The target was a DUF6301 family protein from Nocardia, with the sequence: MQVDYDGAVRIARLAAAFDWSWTVADVEPFCAAAGWRFEPFPKTSKTLSLQVTTDLAINRQDGLARASVLEVKRWRPSRTMLNDFSVYITDVTTVGDVDADLTDAFAGLTARLTSELAEPTRWATGDDDLDQEVGWELPKSVIVLSASYPVQSPPKPTGAIRLKLINPVYQAFNDAAAEYERLEEEDEG

The starting design was a 65-residue minibinder, with the sequence: MDYSTRVYREGDFVNIEFYPPDDDDDFFTVMLNKDGEVVDASNDPAHVKLGKRYYYALKRKGLID

Here is the predicted structure of the unmutated complex.
Amino acid sequence: MQVDYDGAVRIARLAAAFDWSWTVADVEPFCAAAGWRFEPFPKTSKTLSLQVTTDLAINRQDGLARASVLEVKRWRPSRTMLNDFSVYITDVTTVGDVDADLTDAFAGLTARLTSELAEPTRWATGDDDLDQEVGWELPKSVIVLSASYPVQSPPKPTGAIRLKLINPVYQAFNDAAAEYERLEEEDEG
Amino acid sequence: MDYSTRVYREGDFVNIEFYPPDDDDDFFTVMLNKDGEVVDASNDPAHVKLGKRYYYALKRKGLID
């Protein structure tokens, strides 16, 4: 399993310093600064997501820049909101690979990013799996390291570690949605 | 799953289109009324839940009434 520790630190440093507007207009200048290419998905030319090709020292150099459109009448947007970038920092692993390699990579990446960005301000673990997230809420971006582990039941055949660069407004949206889901589960219980 | 979305209003209803990352021609739509009840969606319970989650987030952030 290949892991690009230096690449993760470089991108995190770049994202922390970048002057985000969090519109799709950010994609071109950010990719240029990162040494990445971007294009619409190969099957369609949708403005809601773009394929990113990274320069990271791993085989999985494909990633996504994702957007949303809010066409509610009183908020008729003049531009599309950029939600996040998501790129692999490790190659993909499968069931039967050593989970310890993903765990070690996550710990090492977390230590390197903590040294660069200070102490994390958020983290999460799954109750039912080994999936983990650690994040840094910066003035203009949220940077998240996300580990997903392969499982046999229910089947999740692949695992990897991703670096996510997140629009703080979009993160707040996700937090509100998670709060609703938590409250809904309590009512059903 | 991380979807791209398109959110638009039709009268008193809110429509949310969810675009999967791998095939954005295969999007699905959830329509909700002003009370957050799903009034049109596929028969997949996961789509109904996802629509409610997004509707709640929109309301909580003041993006819809």

The site comprised a target strand running from Arg66 to Val72, loops bearing Leu48, Lys73 and Trp75, and a helical surface that included Val169, Phe173, Tyr180 and Glu181. All structures and effects on binding described here were computed rather than measured. The starting design, which could not be placed reliably on the target, served as the first running best.

## Design 1: Asp24Glu

Asp24Glu was predicted, in short, to make no real difference to binding. It lengthened a loop side chain while keeping its negative charge. Neither version had a dependable pose, and the substitution was dropped.

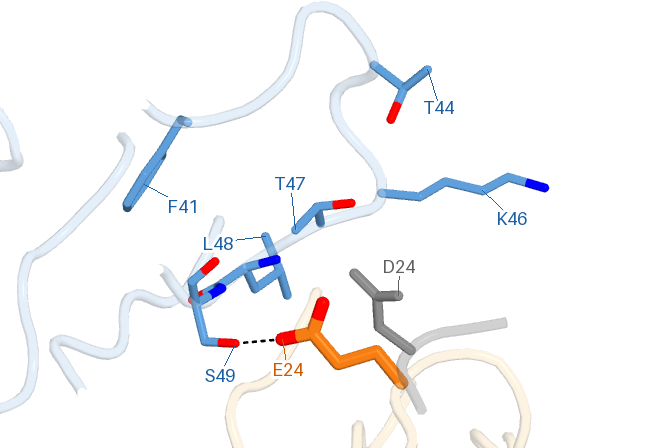
Asp24Glu, with the old side chain in gray, the new one in orange and target residues, including Lys46, Thr47 and Leu48, in blue. Each close-up shows one of several predicted models, with close polar atoms joined by dashes; some don't hold up in repeat predictions, and the text doesn't count them.

## Design 2: Tyr54Ile

Next came Tyr54Ile, which worsened modelled binding and was discarded. A smaller, β-branched side chain replaced an aromatic ring in the binder's helix, but there were no trustworthy contacts to explain the loss.

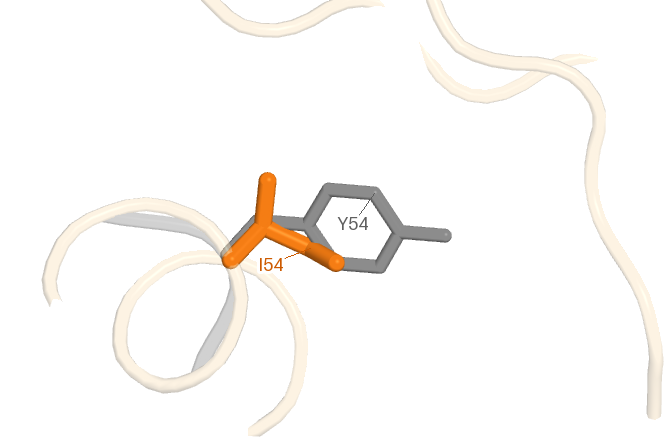
Tyr54Ile, with the old binder laid onto the new pose and no target residue near enough to draw.

## Design 3: Tyr19Arg + Asp22Ser

With Tyr19Arg + Asp22Ser, the binder was expected to be looser than the running best. The substitutions, in the second strand and a loop, both shifted the charge in the positive direction. The pose remained uncertain, leaving the cause open, and neither was kept.

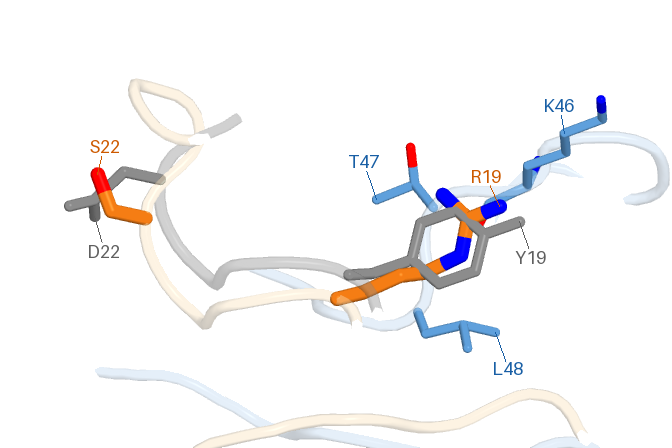
Tyr19Arg + Asp22Ser, with target Lys46, Thr47 and Leu48.

## Design 4: Arg6Tyr + Ala57Ser

The computed effect of Arg6Tyr + Ala57Ser on binding was unfavorable. The first strand lost a positive charge and the helix gained a hydroxyl group, again without a credible pose to interpret. The starting design remained the running best.

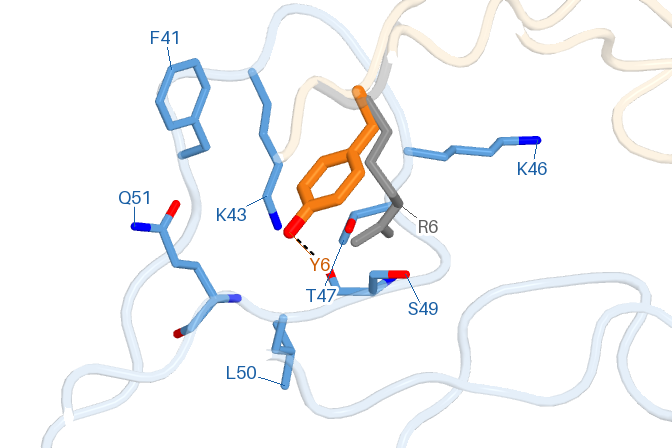
Arg6Tyr, with the old binder laid onto the new pose, alongside target Phe41, Lys43, Lys46 and Thr47.

## Design 5: Asp2Glu

For Asp2Glu, the prediction amounted to no change in binding. Extending this acidic loop residue by one methylene group left the binder's placement unresolved, and the design was set aside.

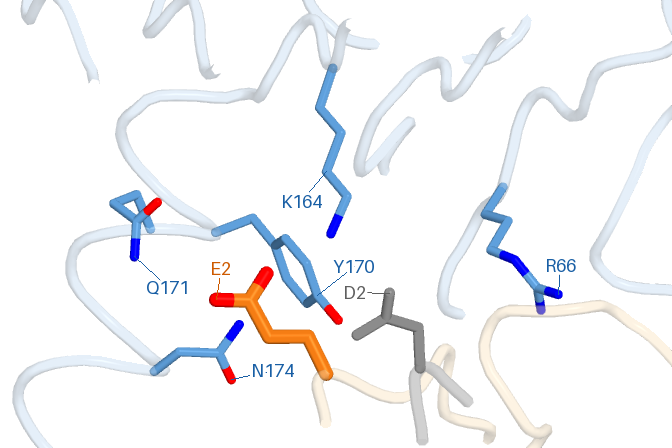
Asp2Glu, with target Arg66, Lys164 and Tyr170.

## Design 6: Arg60Gln + Leu63Phe

Arg60Gln + Leu63Phe improved predicted binding and became the running best. A well-defined pose now emerged, in which Gln60 in the binder's helix rested on target Ala176, and Phe63 in the following loop lay against target Leu70, Trp75, Val169 and Phe173. A larger, aromatic side chain plausibly suited this hydrophobic patch, although the two substitutions were not tested separately.

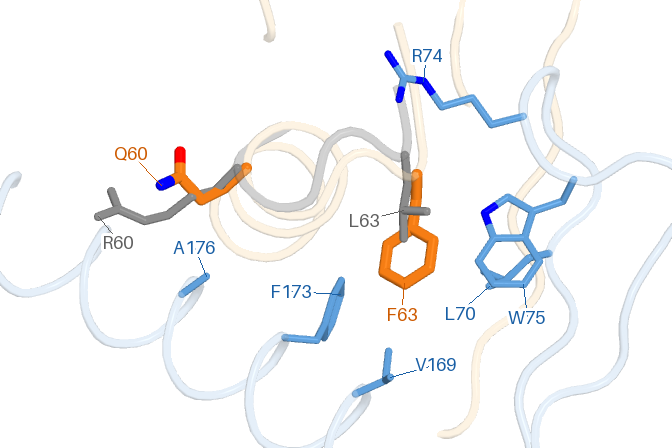
Arg60Gln + Leu63Phe, with target Leu70, Trp75, Val169, Phe173 and Ala176.

## Design 7: Asp2Glu + Arg9Pro

Asp2Glu + Arg9Pro gave a binder modelled as tighter than the running best, and both were carried forward. Glu2 kept a backbone hydrogen bond to target Arg66 and added a salt bridge with it, while remaining near the like charge of target Asp84. In the first strand, Arg9 had grazed target Glu71 and Lys73, whereas Pro9 grazed Glu71 and Arg76. Glutamate's reach, of no benefit in design 5, may have mattered once the binder was docked, but removing arginine from a basic neighborhood could also have helped.

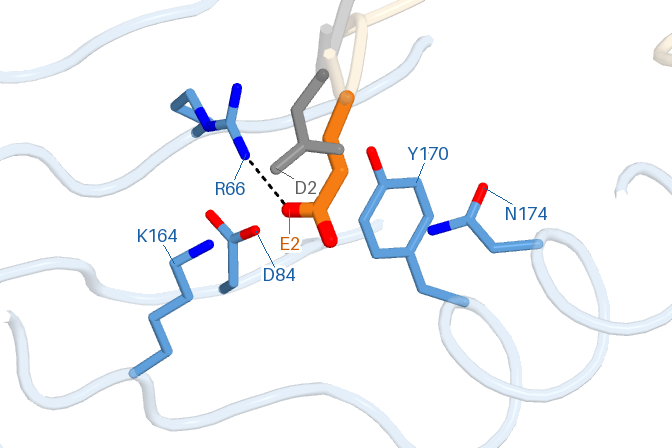
Asp2Glu, with target Arg66, Asp84 and Lys164.

## Design 8: Tyr3Leu + Tyr54Trp

Tyr3Leu + Tyr54Trp had an unfavorable effect on predicted binding and was not retained. Loop residue 3 kept its backbone hydrogen bond to target Tyr170, and Trp54 touched target Tyr170 as well as Phe173, the partner of Tyr54. Binder Ser4 gained a hydrogen bond to the backbone of target Leu48, while binder Gln60 left target Ala176. This mixed exchange did not clearly explain the decline.

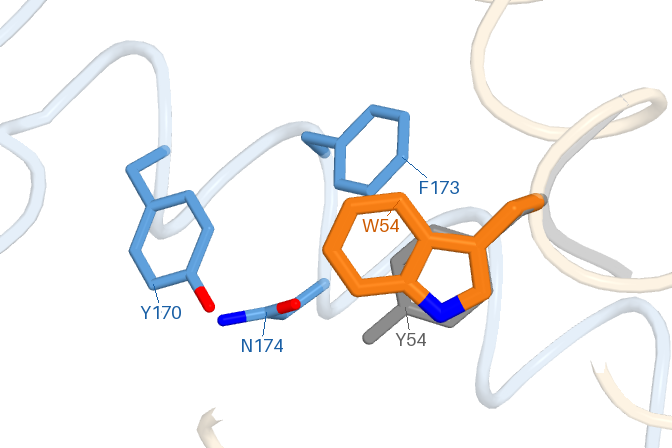
Tyr54Trp, with target Tyr170, Phe173 and Asn174.

## Design 9: Ser4Asn + Pro9Arg

Put briefly, Ser4Asn + Pro9Arg was predicted to bind far worse, and was rejected. Ser4 had lain against target Leu48 and hydrogen-bonded to the backbone of target Ala67, while Pro9 made only glancing contacts; the variant had no reliable pose. Because Arg9 had allowed docking in design 6, the bulkier Asn4 seemed the likelier cause, though it was not isolated.

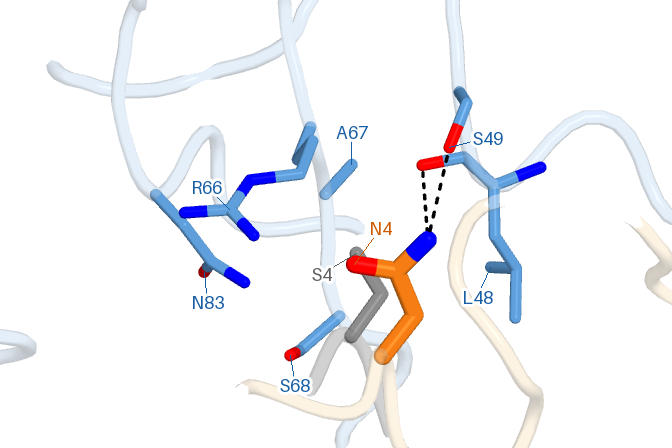
Ser4Asn, with target Leu48, Arg66, Ala67 and Ser68.

## Design 10: Lys61Arg + Phe63Lys

The next pair, Lys61Arg + Phe63Lys, greatly weakened modelled binding and was discarded. Lys61 in the helix had touched target Ala172, and Phe63 had nestled among target Leu70, Val72, Trp75 and Val169. The defined pose was now lost, perhaps because burying a charged lysine in that nonpolar patch was too costly, although Arg61 may have contributed.

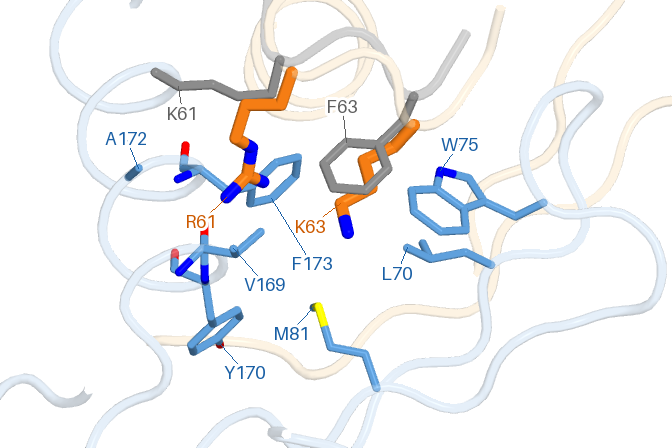
Lys61Arg + Phe63Lys, laid onto the earlier design's pose, with target Leu70, Trp75, Val169, Ala172 and Phe173.

## Design 11: Asp23Val + Lys61Phe

With Asp23Val + Lys61Phe, the binder was predicted to be far tighter than the running best, which it replaced. Loop residue 23 made no persistent target contact in either form. Where Lys61 had met only target Ala172, Phe61 also covered target Val169 and Phe173, suggesting better burial of the hydrophobic helix face.

The pose shifted as well. Binder Ser4 settled against target Ser68 and Val69, moving its hydrogen bond from the backbone of Ala67 to that of Val69. Binder Tyr3 and Thr5 lost their backbone hydrogen bonds to target Tyr170 and Ser68, respectively. Phe61 offered the more direct explanation, but an indirect role for Val23 could not be excluded.

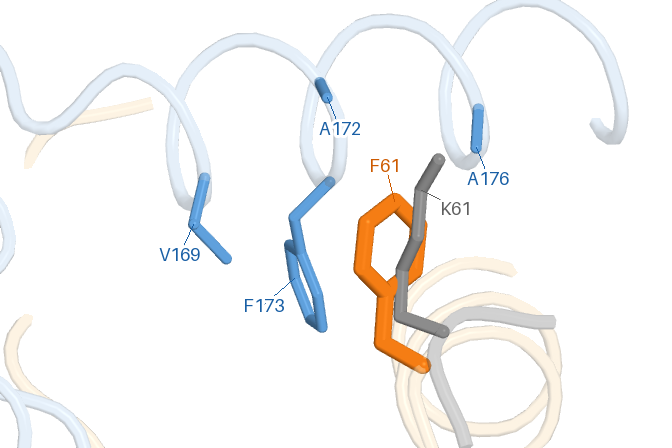
Lys61Phe, with target Val169, Ala172, Phe173 and Ala176.

## Design 12: Arg6Lys + Pro9Ile

The computed effect of Arg6Lys + Pro9Ile was strongly unfavorable, and neither was kept. Arg6 had formed a salt bridge with target Glu71 and leaned on target Leu48 and the like-charged Lys73, while Pro9 by now rested on target Val72 and Arg74. The variant could not be placed with confidence. Since charge was conserved, the loss may have reflected arginine's reach, proline's backbone constraint, or both.

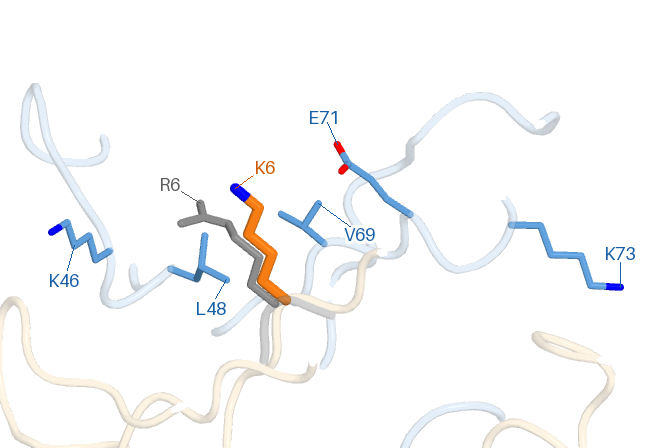
Arg6Lys, with target Leu48, Glu71 and Lys73.

## Design 13: Arg53Lys

For Arg53Lys, the prediction was better binding, and it became the running best. Lys53 preserved this helix position's contact with target Ala177 and salt bridge with target Glu181, and also lay against target Tyr180. The slimmer side chain apparently fitted well enough to offset two losses: a hydrogen bond from binder Asp25 to the backbone of target Thr47, and a salt bridge from binder Lys49 to target Glu185.

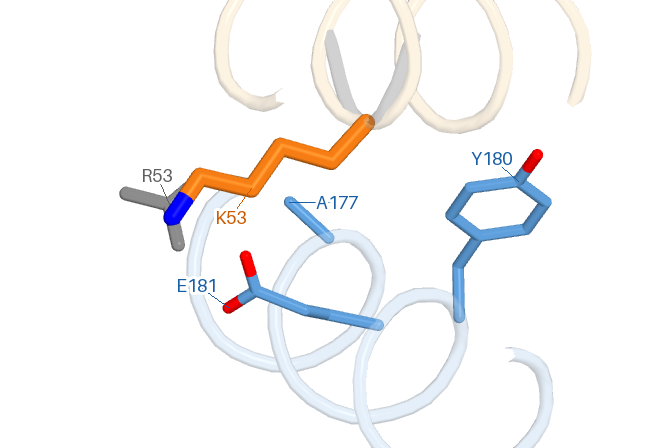
Arg53Lys, with target Ala177, Tyr180 and Glu181.

## Design 14: Asp25Glu + Ala57Pro

Asp25Glu + Ala57Pro sharply worsened predicted binding and was rejected. Loop residue 25 lost its contact with target Lys43, while Pro57 kept alanine's contacts with target Phe173 and Ala177 and added Ala176. The pose moved: binder Glu2 and Tyr3 gained contacts with target Arg66, Asn174 and Tyr170, but binder Ser4 lost its hold on target Ser68 and Val69. Proline, lacking an amide hydrogen, may have distorted the binder's helix, though its share of the loss was unknown.

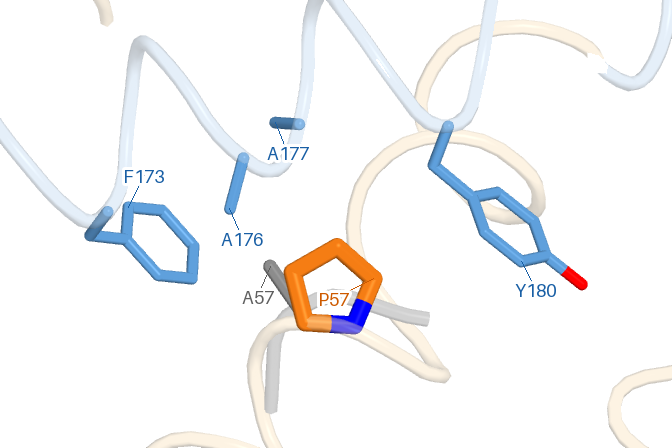
Ala57Pro, with target Phe173, Ala176, Ala177 and Tyr180.

## Design 15: Tyr19Asp + Tyr56Phe

Tyr19Asp + Tyr56Phe gave a binder modelled as on par with the running best, and was not adopted. Residue 19 traded side-chain contact with target Leu48 for a hydrogen bond to its backbone and contact with target Thr47. In the helix, Phe56 met target Tyr180 as tyrosine had. New salt bridges, from binder Asp22 to target Lys156 and binder Lys49 to target Glu185, brought no evident net gain.

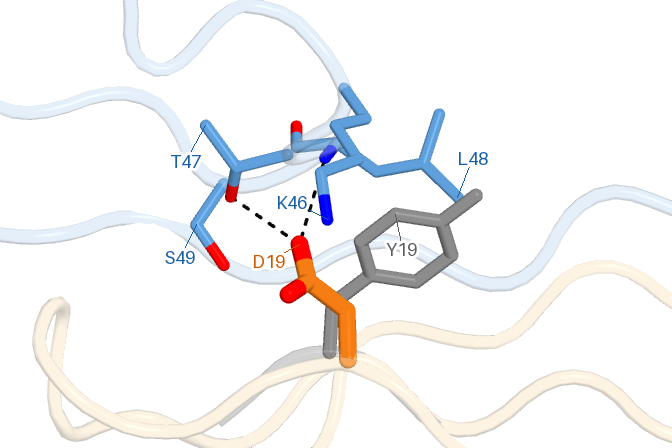
Tyr19Asp, with target Lys46, Thr47, Leu48 and Ser49.

## Design 16: Arg6His

Arg6His had a strongly unfavorable effect on computed binding and was discarded. Arg6 had lain across target Leu48 and Glu71, forming a salt bridge with the latter. His6 touched target Val69 and Glu71, but offered the glutamate only a hydrogen bond. The shorter, largely neutral ring probably could not replace arginine's charge and reach, even though binder Ser4 gained a hydrogen bond to the backbone of target Leu48.

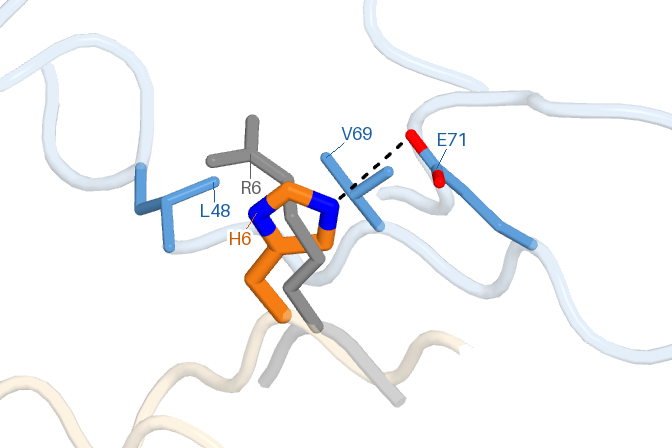
Arg6His, with target Leu48, Val69 and Glu71.

## What the target wanted from a binder

The overall best was design 13, predicted to bind far better than the start. It carried Asp2Glu + Arg9Pro + Asp23Val + Arg53Lys + Arg60Gln + Lys61Phe + Leu63Phe, giving the sequence: MEYSTRVYPEGDFVNIEFYPPDVDDDFFTVMLNKDGEVVDASNDPAHVKLGKKYYYALKQFGFID

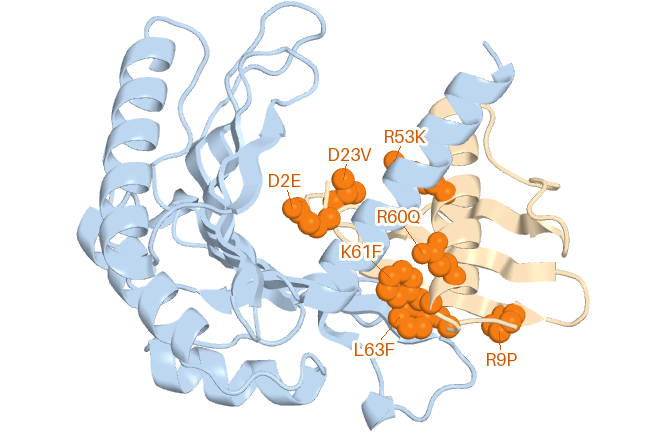
The final complex, with the target in pale blue, the binder in pale orange and side chains that differ from the start as orange spheres.

The predictions favored a binder that engaged two surfaces. On the first, binder Thr5 and Val7 paired through their backbones with target Val69, Glu71 and Lys73. Around this pairing, the preferred binder had a small hydrogen-bonding serine at position 4, proline at 9 and, most clearly, arginine at 6 to meet target Glu71. Glutamates at binder positions 2 and 10 complemented target Lys164 and Lys73.

On the second, the predictions favored hydrophobic cover around target Phe173, supplied by phenylalanines at binder positions 61 and 63 together with Tyr54, Leu58 and the small Ala57. At the edge of this patch, lysine at binder position 53 was preferred to arginine opposite target Tyr180 and Glu181.

The predictions argued against histidine at binder position 6 and, less securely because the substitutions came in pairs, against asparagine at 4, proline at 57 and a positive charge at 63. They also cautioned that extra contacts, even salt bridges, need not improve a design.